Recognition of a Zn-dependent hydrolase by a minibinder

An exposed strand and its neighbouring loops pose a mixed chemical problem: a partner must satisfy backbone hydrogen-bonding groups and cover nonpolar side chains while accommodating the charges between them. The site studied here, on a Zn-dependent hydrolase from Candidatus Berkelbacteria, set leucine, valine and tyrosine among several glutamates. All structures and binding effects described here were computed, and none was measured.

The target sequence, possibly one domain of the protein: MTIQWHGDENFNLKTKINQVQIGQKIKLGELEITSPGEYEVGGTQIEVIDGIIGVFAEGMSIGHMKKGRVLSDEDLEKLNGIDILLIGVGGGEFTENKTALEVINQIEPSLVIPMHNGNVGDFAKEEGINSEGQDELKISKAELPADARQVVVLNAHR

The starting binder, 76 residues long: QILWINIRFTVDGLTVFVRIEIEGDILRVFVLRNGELIEEREVRIENGKARVIVEVDRYSVVVEIDNGTPVVELRN

A model of the two together, with the target as the first chain:
Amino acid sequence: MTIQWHGDENFNLKTKINQVQIGQKIKLGELEITSPGEYEVGGTQIEVIDGIIGVFAEGMSIGHMKKGRVLSDEDLEKLNGIDILLIGVGGGEFTENKTALEVINQIEPSLVIPMHNGNVGDFAKEEGINSEGQDELKISKAELPADARQVVVLNAHR
Amino acid sequence: QILWINIRFTVDGLTVFVRIEIEGDILRVFVLRNGELIEEREVRIENGKARVIVEVDRYSVVVEIDNGTPVVELRN
């Protein structure tokens, strides 16, 4: 699939069969999603719970948390694992960096993609990574990191 | 072609399952309350628009088609 960040909380996920929008709007192909629940179109699944959007597509689970929170055991079981975590960092409307790291450690995703207001440098420094971004992520299940998590910084598409 | 959508809402111990099928200008809506089929509707989509409301306990399942775009909500 291809993952593109469109600034703020907004992402586009291109799969072989669907285009998925997550953030301020949630679209699964042509279906507009406005309520919490579990949705399925064409084998792509979306779960919406308070502050969390989960997408299952192409054998991968993608989580989206604009403002993350420490998760309960029940939350973690309901999410049933996340391969790629899109998480807000830098505080304000996004998750405070310390809380974001706690959530990342609870979930243990293979990939982390921060969403931010231009202050990703502090988060990147704490993770020991280069804050230089790339335009998009193209990835398949077979390409997921097997042992240690990776952080991928995306440039916003506008 | 047939577009199908499956939705599950879980609220206050109530499980509402909604299946939507769109084939040409026909919208079919199936609603299950805690696994029991309580509603099966078929309506025509006219000028890209249709609306179906199904009462489930104190909630309403609202299915709308507007300009070919389906929207499904569970309203209190």

In the starting model, Asn6 and Arg8 on binder strand 1 paired with the backbone of target Glu40 and Glu38, respectively, and Arg8 also formed a salt bridge with Glu38. Binder Ile5 rested against target Leu31 and Val41, while strand 7 met the target loop from Glu30 to Thr34. Each variant carried one substitution in the binder and was compared with the parent sequence, meaning the best design up to that point.

1. E73Q replaced a strand 7 glutamate that was hydrogen-bonded to target Thr34. Predicted binding was essentially unchanged, and the substitution was not kept. Gln73 made the bond too, as an amide can in place of a carboxylate, and binder Val71 gained contact with target Glu32 without evident benefit.

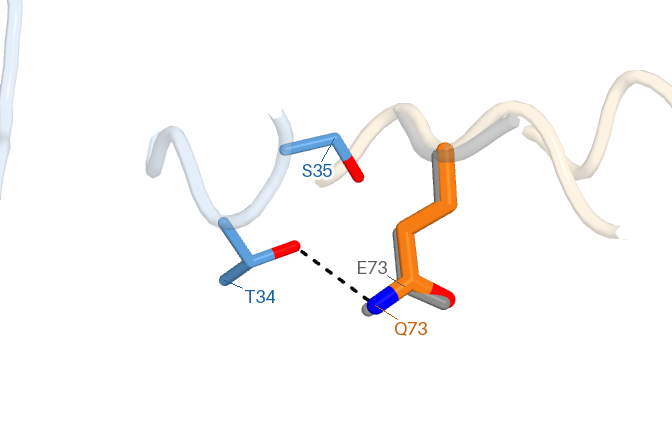
E73Q is shown with the old side chain in gray, the new one in orange, and target Thr34 and Ser35 in blue. Only one of the repeated predictions is pictured each time, with dashes for its possible hydrogen bonds; the text counts only contacts that most of the models share.

2. I7V shortened a strand 1 side chain that lay against target Tyr39. The variant was a better predicted binder and became the parent sequence. Val7 met the same tyrosine, so the contacts alone did not explain the gain. Both residues are β-branched and suit a strand, and the smaller may have fitted more easily beside the ring.

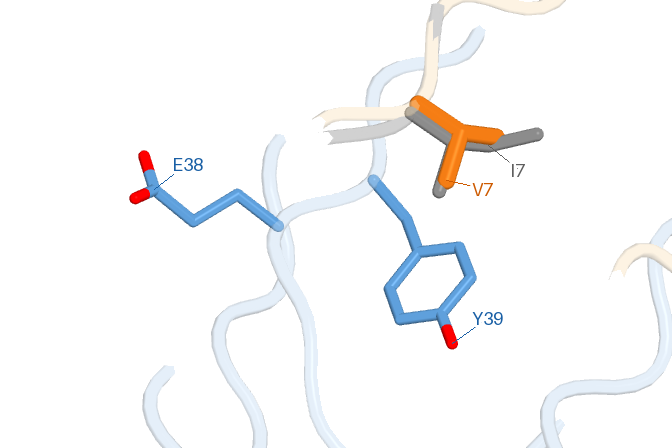
I7V is shown beside target Glu38 and Tyr39.

3. P70I removed a strand 7 proline that touched target Glu30 and Leu31 and shared a backbone hydrogen bond with Glu32. The result was a far better predicted binder, which was carried forward. Ile70 kept these contacts and added backbone pairing with target Glu30. Proline lacks an amide hydrogen, so supplying one probably allowed the pairing to extend while preserving nonpolar contact.

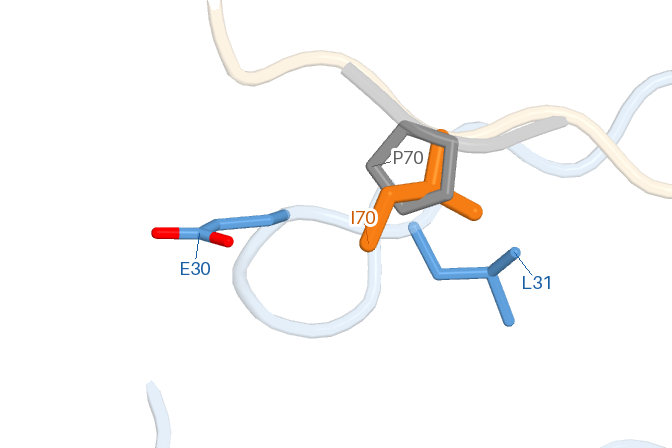
P70I is shown with target Glu30 and Leu31.

4. W4I exchanged a strand 1 tryptophan that only grazed target Glu40, Val41 and Gly42. This gave a better predicted binder, and Ile4 entered the parent sequence. Its contact with those residues was just as marginal, leaving the gain unexplained by the interface. Shedding a bulky ring that did little there may have helped.

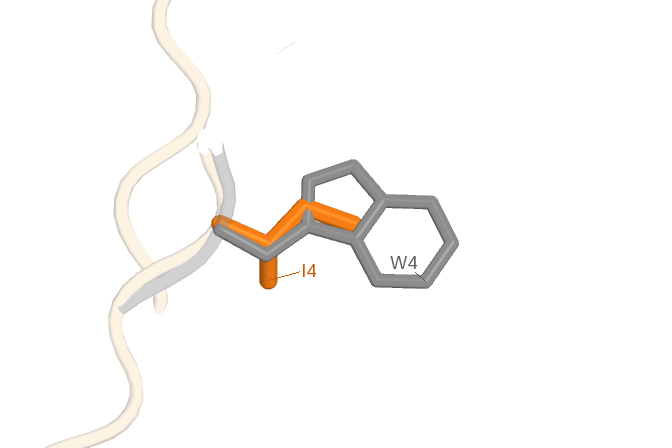
W4I is shown, with no target residue near enough to be drawn.

5. V72W enlarged a strand 7 valine that lightly touched target Leu31, Ser35 and Tyr39. The variant was a far poorer predicted binder and was set aside. Trp72 lay against target Tyr39 and hydrogen-bonded to it, and made backbone hydrogen bonds with Glu32 and Thr34. Binder Leu74 gained a backbone hydrogen bond to target Ser35, but binder Glu73 lost its bond to Thr34. The indole may have forced the strand into a less favorable position, which the added contacts could not offset.

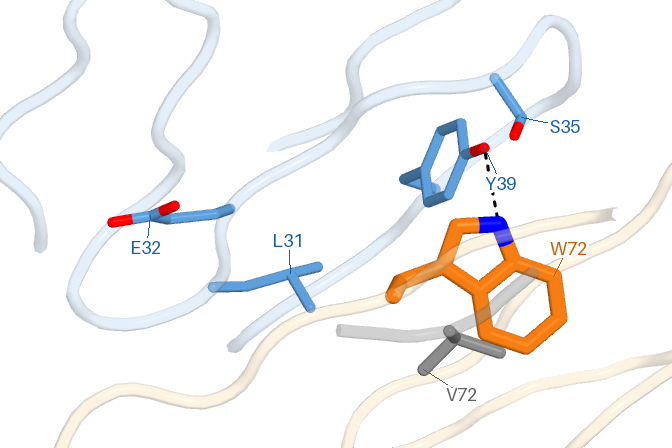
V72W is shown among target Leu31, Glu32, Ser35 and Tyr39.

6. E73Q was tried again in the updated parent sequence, where Glu73 still bonded to target Thr34. It yielded neither a better nor a poorer predicted binder, and Glu73 stayed. Glutamine again preserved the hydrogen bond, suggesting that the negative charge mattered little.

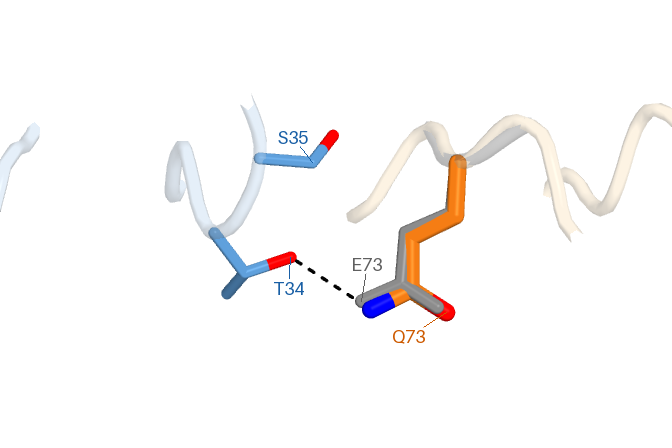
E73Q is shown next to target Thr34 and Ser35.

7. F9Y added a hydroxyl to a strand 1 ring that skimmed target Ser35, Pro36, Gly37 and Tyr39. Predicted binding stayed level, so Phe9 was retained. Tyr9 settled against target Pro36, Gly37 and Tyr39 and hydrogen-bonded to the last, while binder Ile70 lost its packing against target Glu30. The gain in one place may have been cancelled by the loss in another.

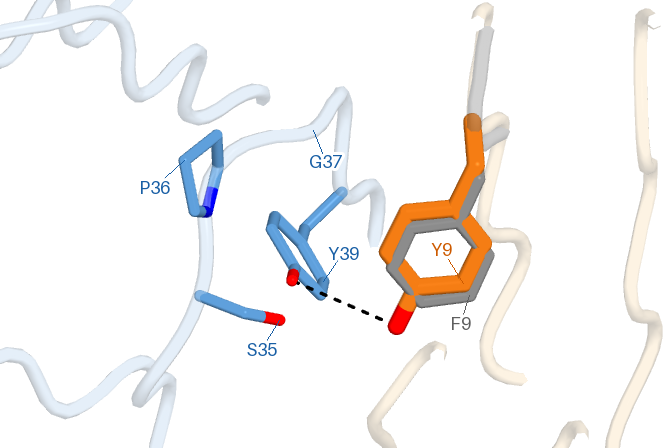
F9Y is shown with target Ser35, Pro36, Gly37 and Tyr39.

8. R8P put proline into strand 1, where Arg8 leaned on target Glu38 and paired with its backbone. A far poorer predicted binder resulted, and the parent sequence stood. The variant could not be placed reliably on the target, so its contacts were unknown. Proline cannot donate a backbone hydrogen bond and distorts strands, and it probably disrupted the pairing.

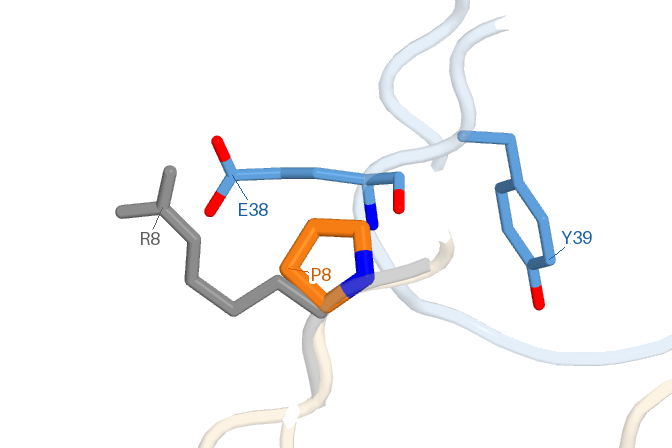
R8P is shown laid onto the earlier design's pose, with target Glu38 and Tyr39.

9. I4E introduced a charge where Ile4 made glancing contact with target Glu40, Val41 and Gly42. The variant was a comparable predicted binder and was not adopted. Glu4 remained equally peripheral. Its tolerance suggested that the earlier gain here owed more to removing tryptophan than to any special property of isoleucine.

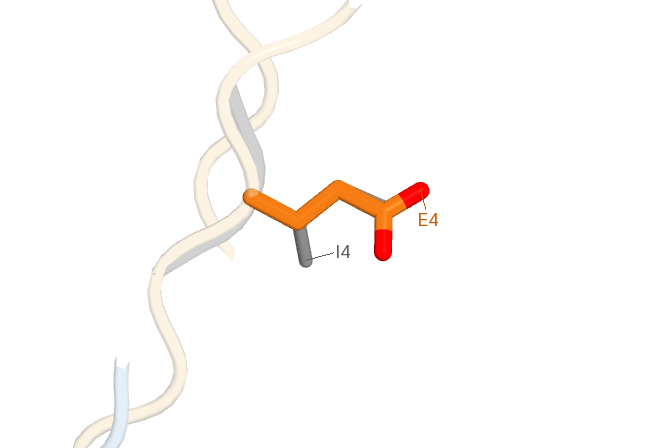
I4E is shown, with no target residue within drawing distance.

10. V11D placed a carboxylate farther along strand 1, at a valine with no persistent target contact. Predicted binding hardly moved, and Val11 stayed. Asp11 likewise found no steady partner, which probably explained why so different a side chain had so little effect.

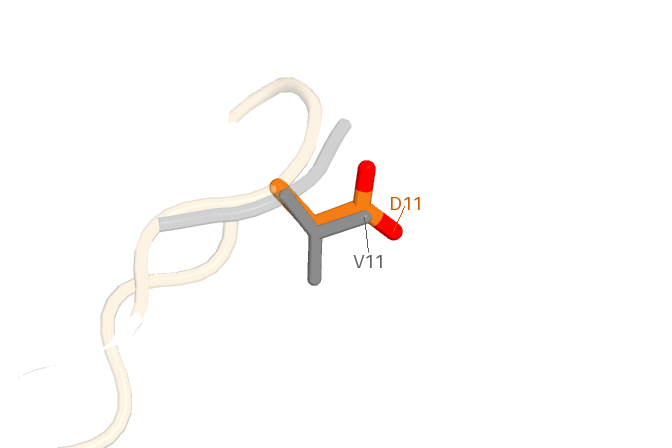
V11D is shown without target residues, none being close enough.

11. R8Y substituted an aromatic ring for the arginine that lay against target Glu38 and bonded to its backbone. This made an equivalent predicted binder, and Arg8 was kept. Tyr8 lost the packing but held the backbone hydrogen bond, implying that the main chain supplied the important interaction.

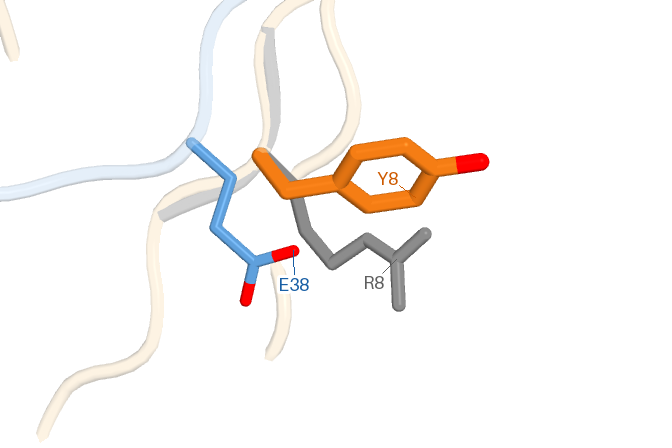
R8Y is shown beside target Glu38.

12. I4P put proline early in strand 1, where Ile4 brushed target Glu40, Val41 and Gly42. The variant was about as good a predicted binder as the parent sequence, which was left unchanged. Pro4 touched the same residues faintly, and binder Leu3 came to rest on target Val41. Proline was probably tolerated because this position, unlike position 8, did not pair with the target backbone.

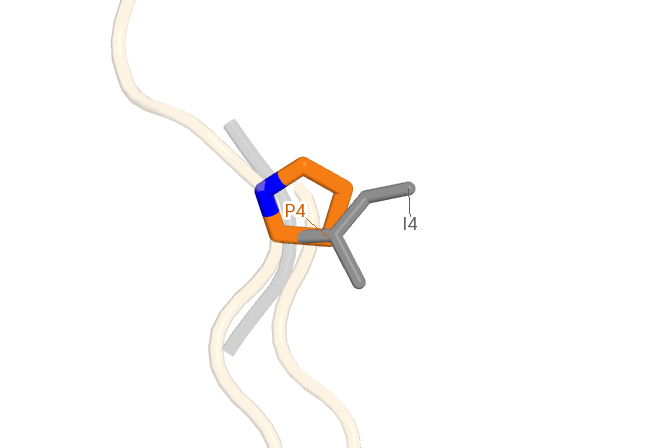
I4P is shown, with the target too distant for any residue to be drawn.

13. V71F enlarged a strand 7 valine in slight contact with target Glu32 and Thr34. No appreciable change in predicted binding followed, and the substitution was dropped. Phe71 lay against target Glu32, but covering a flexible, charged side chain with a nonpolar ring presumably offered little reward.

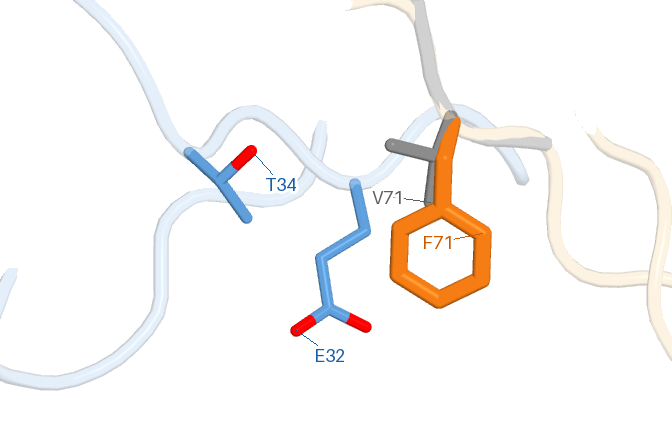
V71F is shown with target Glu32 and Thr34.

14. E73I put a nonpolar side chain in place of the glutamate bonded to target Thr34. The variant was a similar predicted binder and was not carried forward. Ile73 lost the hydrogen bond and only grazed target Thr34 and Ser35. The bond thus appeared dispensable, perhaps because water could serve the threonine equally well, and its loss alone was unlikely to explain the V72W result.

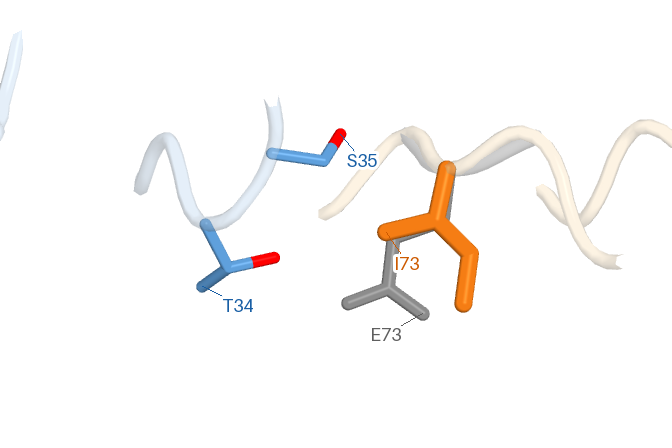
E73I is shown near target Thr34 and Ser35.

15. R8M replaced the arginine that packed and paired with target Glu38 by a flexible, uncharged residue. Predicted binding was much the same, and Arg8 remained. Met8 preserved both interactions. Together with the tyrosine and proline variants, this suggested that the position needed an ordinary strand backbone more than a positive charge.

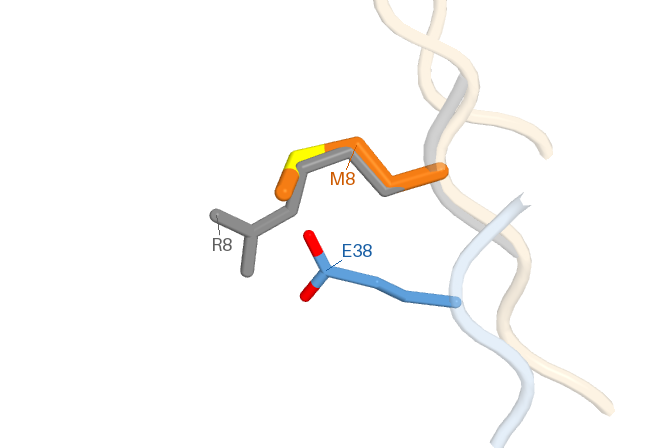
R8M is shown alongside target Glu38.

16. N6H altered a strand 1 asparagine that paired with the backbone of target Glu40 and made a further hydrogen bond to that residue. As a predicted binder the variant was on a par with the parent sequence, which kept Asn6. His6 reproduced these bonds, plausibly because imidazole, like an amide, can both donate and accept hydrogen bonds.

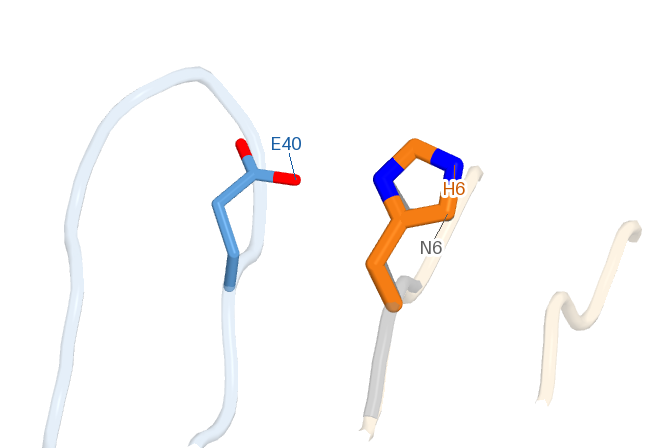
N6H is shown with target Glu40.

The best design combined W4I, I7V and P70I. It was a far better predicted binder than the starting design, and its interface was modelled with confidence.

Its sequence: QILIINVRFTVDGLTVFVRIEIEGDILRVFVLRNGELIEEREVRIENGKARVIVEVDRYSVVVEIDNGTIVVELRN

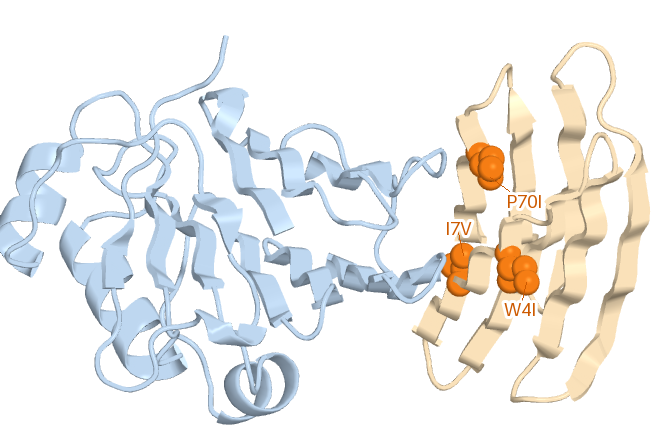
The whole final complex is shown with the target in pale blue, the binder in pale orange, and the side chains that differ from the start as orange spheres.

The predictions favored a binder that offered backbone hydrogen bonds along both contacting strands: from positions 6 and 8 to target Glu40 and Glu38, and from position 70 to target Glu30 and Glu32. Compact, branched nonpolar side chains accompanied this pairing. Binder Ile70 covered target Leu31, binder Val7 suited target Tyr39 better than isoleucine did, and binder Ile5, which was never varied, lay against target Leu31 and Val41.

Elsewhere in the binder the predictions allowed latitude. Position 6 accepted asparagine or histidine, position 8 arginine, tyrosine or methionine, and position 73 polar or nonpolar residues, while added aromatic contact at positions 9 and 71 brought no net gain. They disfavored proline at the paired positions 8 and 70, and tryptophan at position 4 and especially at position 72, where the small valine gave a far better predicted binder.